The starting design was a 125-residue nanobody (VHH) directed at an ABM domain-containing protein from Sphaeroforma arctica JP610.

Target sequence: MSSKQLITILPYYKVKNNGADDMRKVMNDGVEIVHANEPGCLFFSFIVNGNEVFVREGYASADAVKKHMVNCGALAVKFLESADLVKCEMHGPKKELDQLGETLQVFNPAYWYEEGLVHLQ

Starting binder sequence: QVQLVESGGGSVQAGGSLRLSCAASGRTDSIELMAWFRQAPGKERENVAVITVEDDHRYYAESVKGRFTISRDNAKNTVYLQMNSLKPEDTAVYYCAAIGDDPDDSDTGVWIDYWGQGTQVTVSS

Here is the predicted structure of the unmutated complex.
């Protein structure tokens, strides 16, 4: 890459009572899909504190995000039967986030745009 | 390559009910999600409900939870939105959407969305 960029998606969940085993299964399925199919996904992990969970996920481009939605969009909706979506944030350069258009619109995301210079290795 | 036709909109008094239908035709075998969106005057379009085609998992916006129910008839490729306890703030054009992978793109997944023309729902106080 001639220049580096990062889009992050941060869905925040609260796990429902008796949803923990189902949530863990869906999380493992998601990581396996991403590992096998998404070279544009730079990191993808579930971060847990009790019954609160968020996904820390990063992508090299808007196209990588769109690929992720093809692979995991339905799985993400299935996950919402085990956990309540508290909010969904998308962070990144305005140029890349604008290319996403309606890609994550089923999750009503909030967009946070990078301002100024960034440091990415 | 997917056509969506909404029906069931209309006018109703607050507290009333309406049931919207959306029939999908064409190349529907790659559709993974069906959803209802709405756009009130002067506002951005927002998702109100989504259902997975394979196994009927459902998600609802907070503003409609407990009042709206999304469901599907798999044999007819039709999605429904049962809207109960309607409020004036539910007044909007309601759009059906079908979302999934483009089966014609052999090299990369393409997340494609198809939209109906919309149906007006008006809730008077």
């Amino acid at each position: 890459m001639s220049s580096k960029q990062l889009i992050t998606i941060l869905p925040y969940y609260k796990v429902k009572n008796n949803g923990a085993d189902d949530m863990r299964k869906v999380m493992n399925d998601g990581v396996e899909i991403v590992h096998a199919n998404e070279p544009g996904c730079l990191f993808f992990s579930f971060i847990v504190n009790g019954n609160e969970v968020f996904v820390r996920e990063g992508y090299a481009s808007a196209d990588a995000v769109k690929k992720h939605m093809v692979n995991c969009g339905a799985l993400a909706v299935k996950f919402l039967e085990s956990a309540d979506l508290v909010k969904c944030e998308m962070h990144g350069p305005k140029k890349e986030l604008d290319q996403l258009g309606e890609t994550l619109q089923v999750f009503n995301p909030a967009y946070w745009y990078e301002e100024g210079l960034v440091h990415l290795q | 390559q997917v056509q969506l036709v909404e029906s069931g909109g209309g006018s109703v008094q607050a507290g009333g009910s309406l049931r919207l239908s959306c029939a999908a035709s064409g190349r529907t075998d790659s559709i993974e999600l069906m959803a209802w969106f709405r756009q009130a005057p002067g506002k951005e379009r927002e998702n109100v409900a989504v259902i997975t085609v394979e196994d009927d998992h459902r998600y609802y916006a907070e503003s409609v939870k407990g009042r709206f129910t999304i469901s599907r008839d798999n044999a007819k490729n039709t999605v429904y939105l049962q809207m109960n306890s309607l409020k004036p703030e539910d007044t909007a054009v309601y759009y059906c959407a079908a979302i999934g992978d483009d089966p014609d793109d052999s090299d990369t997944g393409v997340w494609i969305d198809y939209w109906g023309q919309g149906t007006q729902v008006t809730v008077s106080s």

Residues are numbered sequentially along each chain, without an antibody numbering scheme. All structures and changes in binding described here were computed, and none was measured.

The binder lay across a largely nonpolar helical face of the target and a neighbouring loop. Binder L33 (CDR1) and V50 and T52 (CDR2) gathered around target V77. Further along CDR2, H57 and the backbone of R58 hydrogen-bonded to target E81, while Y59 rested on target L80 and L85. In CDR3, D101 and W111 met target V70, with W111 also reaching target M69 and T103. Framework residues F37, N47 and W115 covered the target loop around Q105 and V106.

Each variant was made from, and compared with, the best design at that point, called the parent.

## Variant 1: E32R

With E32R, the predicted affinity stayed about where it was. In CDR1, E32 had only grazed target V70 and A74, and arginine made no lasting contact. Neither charge appeared useful beside these nonpolar residues, and the parent was retained.

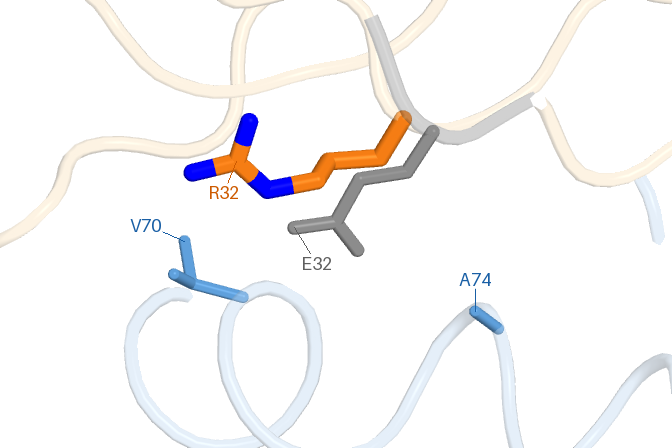
E32R near target V70 and A74, with the old side chain in gray, the new one in orange and target residues in blue. The close-ups each come from a single predicted structure, whose polar contacts are dashed; the text goes by what most predictions agree on, which may be fewer bonds.

## Variant 2: Y59T

Y59T made the binder stick far less tightly in the prediction. The CDR2 tyrosine had lain against target L80 and L85, whereas the threonine variant could not be placed reliably. A short side chain probably could not reach these leucines.

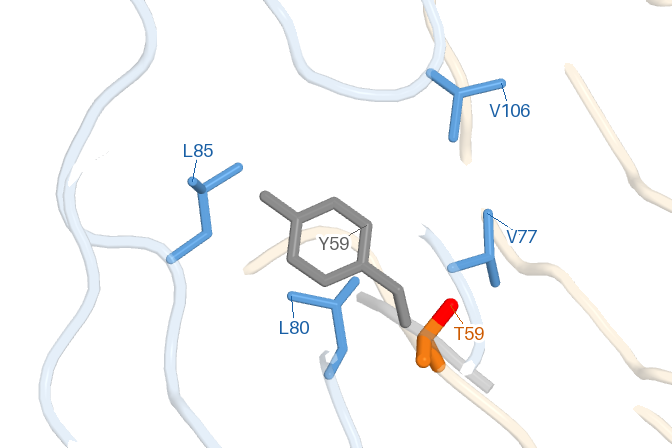
Y59T with target V77, L80, L85 and V106.

## Variant 3: Y59F

Carrying Y59F, the binder was predicted to bind less readily. Phenylalanine kept the contact with target L80 but not with L85, although binder V50 gained one with target V106. Since only the hydroxyl was removed, that group may have helped seat the ring, but no hydrogen bond was identified to explain this.

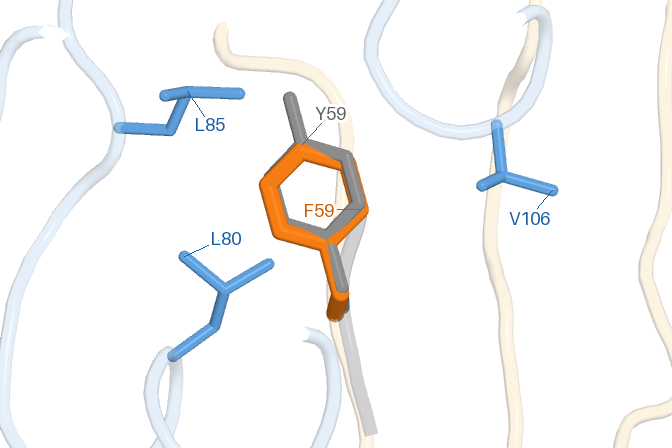
Y59F with target L80, L85 and V106.

## Variant 4: D56Q

D56Q neither raised nor lowered the computed affinity appreciably. In CDR2, D56 had brushed target E81, and glutamine had no stable partner. Binder V50 again picked up target V106. Position 56 seemed too peripheral for its charge to matter, and the mutation was not kept.

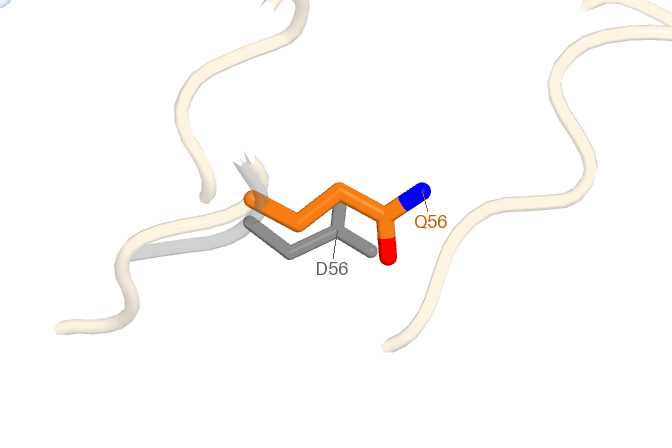
D56Q, with no target residue near enough to be drawn.

## Variant 5: E32F

Once E32F was introduced, the modelled interaction strengthened. Phenylalanine packed against target V70, which glutamate had hardly reached. Elsewhere, binder W111 lost its hydrogen bond to the target T103 backbone, and binder D113 no longer sat near the like-charged target E102. As arginine had not helped, the gain probably reflected nonpolar packing more than removal of the glutamate charge. This variant became the parent.

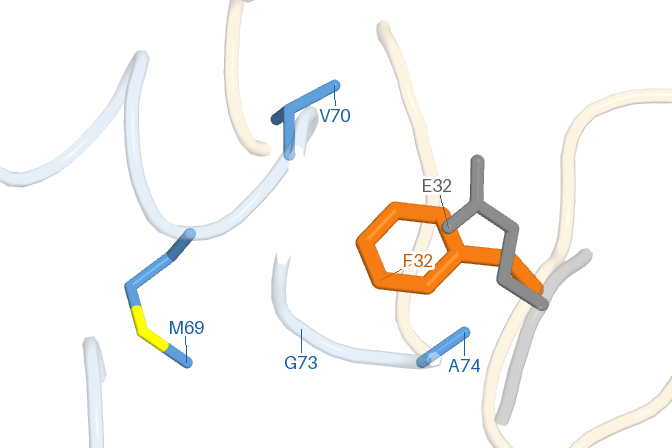
E32F with target M69, V70, G73 and A74.

## Variant 6: L33Q

Predicted binding by the L33Q variant trailed far behind that of the parent. The CDR1 leucine had packed against target V77, and with glutamine no dependable binding arrangement emerged. A polar amide was presumably ill suited to this nonpolar surface.

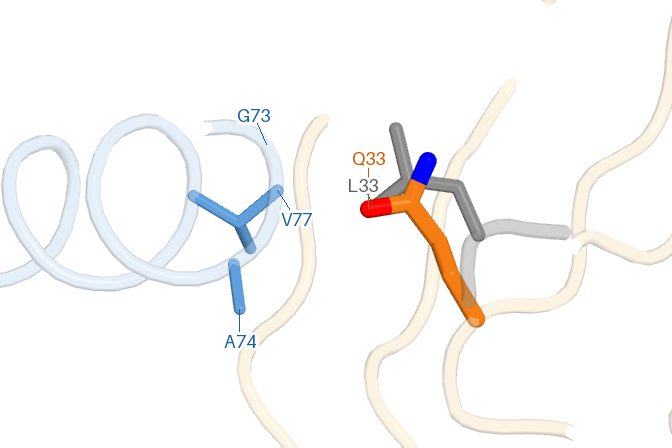
L33Q with target G73, A74 and V77.

## Variant 7: L33F

With L33F, the predicted affinity fell sharply. Leucine's contact with target V77 gave way to an uncertain placement of the whole binder. Hydrophobicity alone was apparently insufficient, and the rigid ring may have been too bulky.

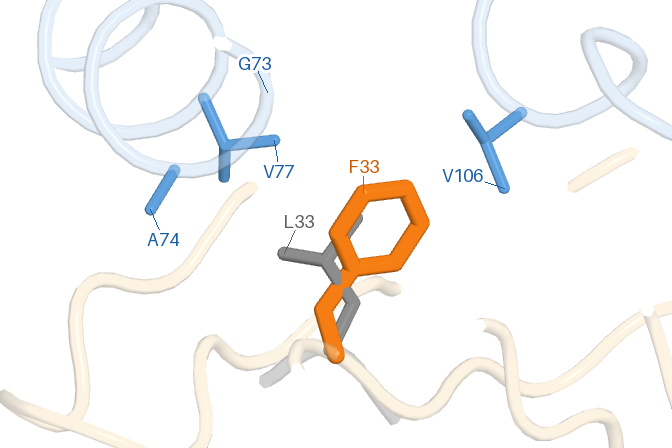
L33F with target G73, A74, V77 and V106.

## Variant 8: L33I

L33I was predicted to make the binder stick less tightly. Isoleucine met target G73 and A74 instead of V77, and binder N47 lost its packing against target V106. Target E102 gained a hydrogen bond from binder W115, but again lay near the acidic binder D113. Branching closer to the backbone seemed to alter the fit even at unchanged volume.

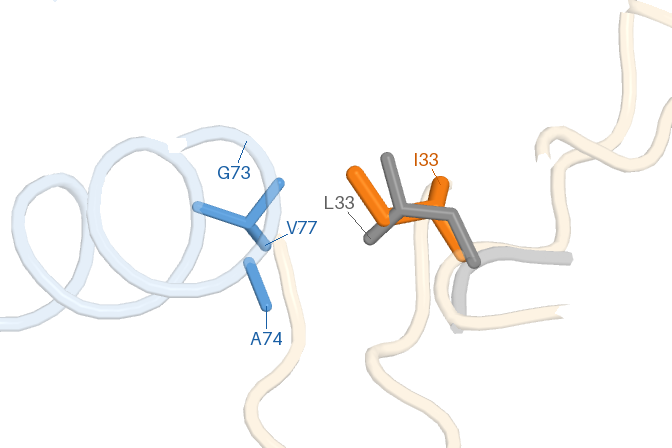
L33I with target G73, A74 and V77.

## Variant 9: L33A

Bearing L33A, the binder was expected to bind much less readily. No trustworthy complex was obtained. A methyl group probably left unfilled the space that leucine had occupied against target V77.

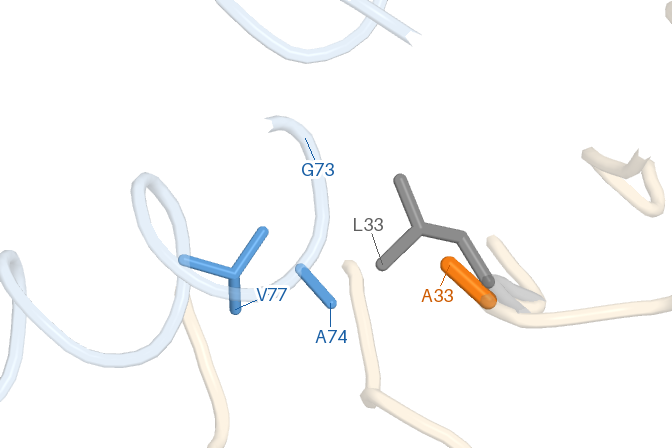
L33A with target G73, A74 and V77, the variant being superimposed on the earlier design's pose.

## Variant 10: Y59M

Relative to the parent, Y59M lowered the computed affinity. Methionine kept target L80 and reached target V106, but gave up L85. Like phenylalanine, it was less costly than threonine, suggesting that a large side chain preserved part of tyrosine's contribution.

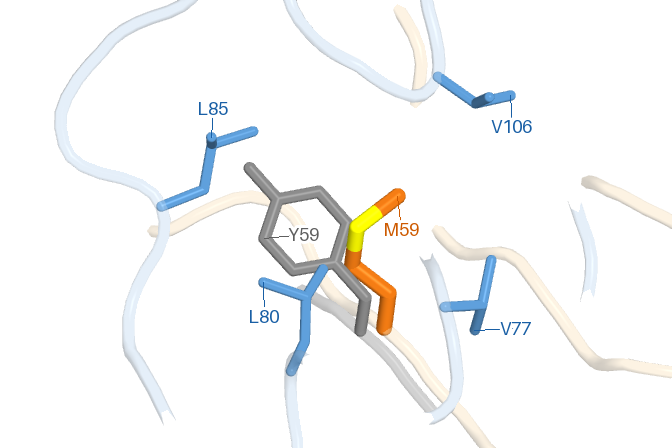
Y59M with target V77, L80, L85 and V106.

## Variant 11: V50F

After V50F was introduced, the modelled interaction weakened greatly. In CDR2, valine had contacted target V77. Phenylalanine added target L80 and V106, and binder W115 formed a hydrogen bond to target E102. However, binder F32 and D101 both lost target V70, and binder T52 lost target A74. The ring probably wedged the binder away from the helix, outweighing its local gains.

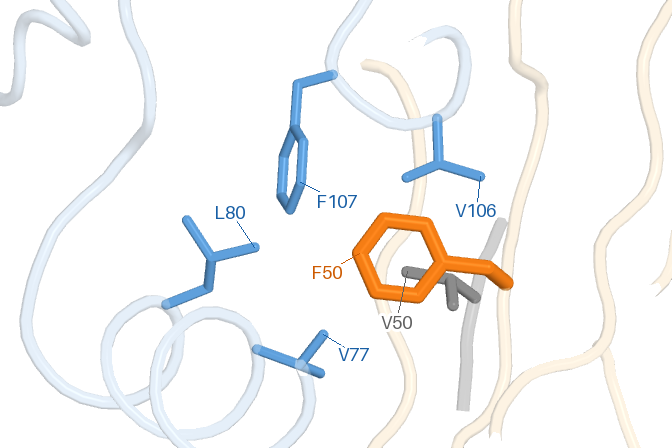
V50F with target V77, L80, V106 and F107.

## Variant 12: T52S

Computed binding by the T52S variant fell short of the parent's. The CDR2 threonine had touched target A74 and V77, while serine reached only A74. The missing methyl group was the likely cause, as both residues carry a hydroxyl.

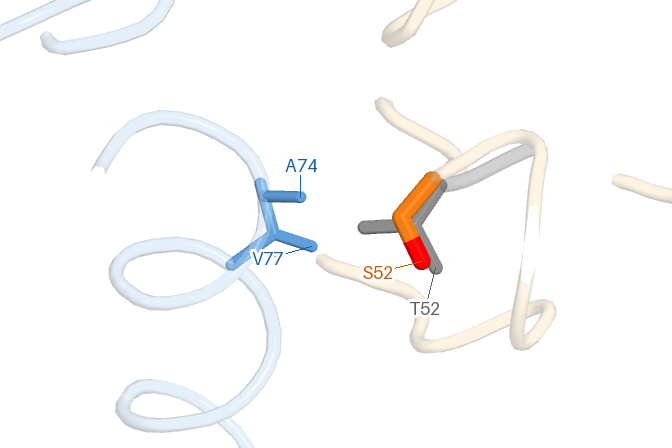
T52S with target A74 and V77.

## Variant 13: I99W

With I99W, the predicted affinity rose. In CDR3, isoleucine had only skimmed target V106. Tryptophan packed against it and hydrogen-bonded to the target E102 backbone. Binder N47 exchanged its packing on target V106 for a hydrogen bond to that residue's backbone, and binder W111 regained its bond to the target T103 backbone. The indole, offering both a broad nonpolar face and an NH donor, appeared to suit this underfilled site. The variant, E32F+I99W, became the parent.

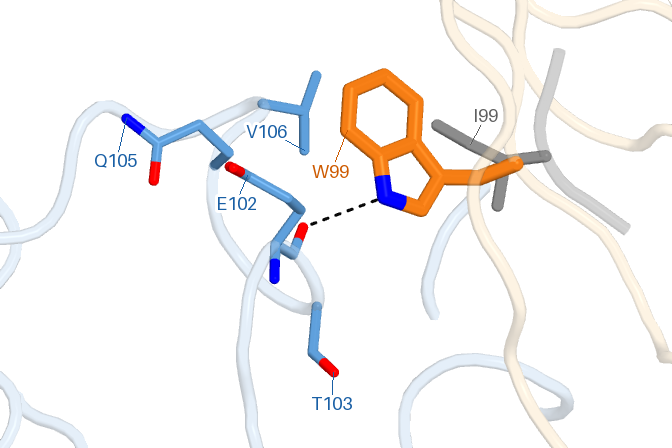
I99W with target E102, T103, Q105 and V106.

## Variant 14: G109P

G109P left the binder predicted to stick about as tightly as before. Proline packed against target K67 and V70, which the CDR3 glycine had scarcely touched. The contacts did not explain why this brought no benefit, and the parent was retained.

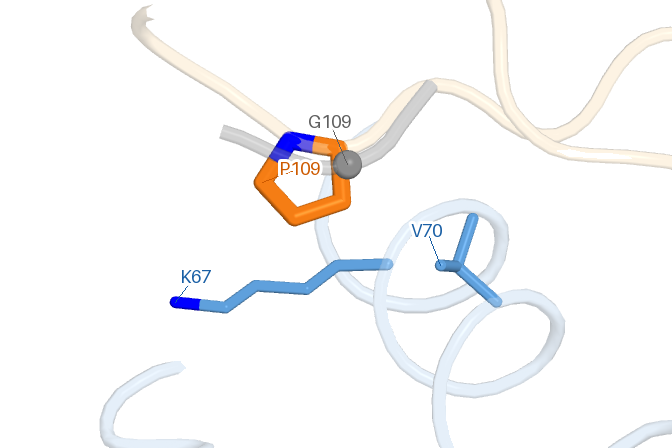
G109P with target K67 and V70.

## Variant 15: L33N

Carrying L33N, the binder was predicted to bind far less readily. In this parent, leucine contacted target G73, A74, V77 and V106, whereas the asparagine variant had no well-defined position on the target. Together with the other substitutions here, this suggested a need for both leucine's shape and its nonpolar character.

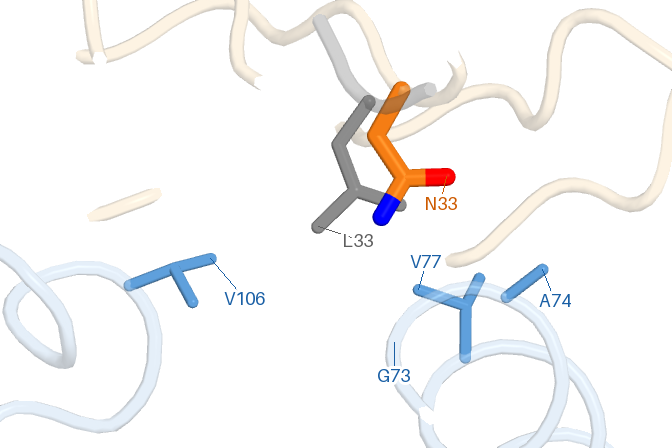
L33N with target G73, A74, V77 and V106.

## Variant 16: W111D

W111D raised the computed affinity relative to the parent. The CDR3 tryptophan had packed against target K66, M69, V70 and T103 and hydrogen-bonded to the T103 backbone. Aspartate instead formed a salt bridge with target K66. Binder F32 and W99 both gained contact with target M69, and W99 moved its hydrogen bond from the backbone of target E102 to that of T103. A salt bridge between binder K65 and target D84 was lost.

The benefit plausibly came from the new charge pair together with neighbours taking over tryptophan's contacts, so it may have depended on the earlier mutations. This variant became the parent.

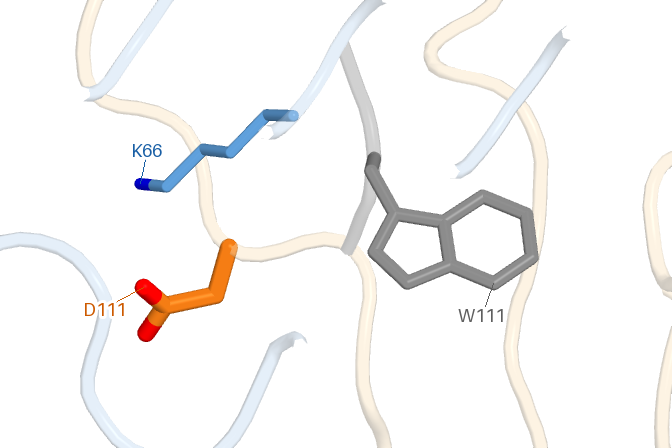
W111D with target K66, the old binder being superimposed on the new pose.

## Variant 17: D113S

Once D113S was introduced, the modelled interaction persisted essentially unaltered in strength. In CDR3, D113 had lain against the like-charged target E102, which serine only grazed. The backbone hydrogen bond from binder G109 to target D63 also disappeared. Any relief of repulsion may have been offset by these lost contacts, and the mutation was not kept.

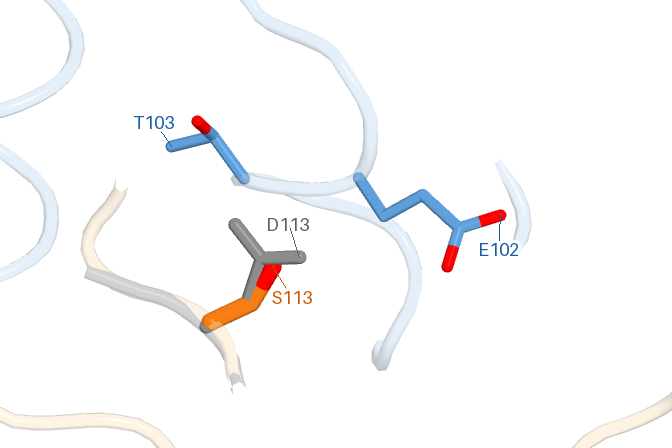
D113S with target E102 and T103.

## Final design and preferences of the target

The best design was E32F+I99W+W111D. Its predicted binding was far better than that of the starting design, and its interface was modelled with confidence.

Final binder sequence: QVQLVESGGGSVQAGGSLRLSCAASGRTDSIFLMAWFRQAPGKERENVAVITVEDDHRYYAESVKGRFTISRDNAKNTVYLQMNSLKPEDTAVYYCAAWGDDPDDSDTGVDIDYWGQGTQVTVSS

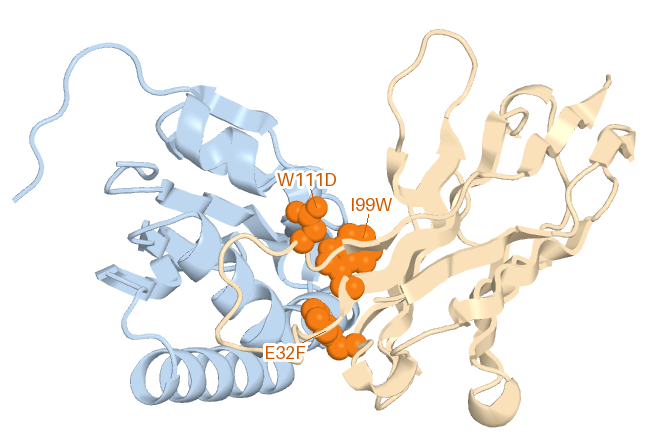
The final complex, with the target in pale blue, the binder in pale orange and side chains differing from the start as orange spheres.

The predictions favored a closely fitted nonpolar core around target A74 and V77, formed by leucine at binder position 33, valine at 50 and threonine at 52. Tyrosine was preferred at binder position 59, against target L80. Large aromatics helped where contact had been marginal: phenylalanine at binder position 32 covered target M69 and V70, and tryptophan at 99 met target M69, V106 and the T103 backbone. With these in place, aspartate was favored at binder position 111, opposite target K66.

The final interface also included binder I112 against target M69, V70 and T103, hydrogen bonds from binder H57 and R58 to target E81, and a salt bridge from binder R45 to target E102. None of these binder positions was varied.

The predictions argued against polar, smaller, bulkier or differently branched residues at binder position 33, an aromatic ring at 50, and shortened side chains at 52 or 59. The changes tried at binder positions 56, 109 and 113 made little difference. Added contacts were not enough in themselves, and extra bulk appeared useful only where it left the packing on the target helix intact.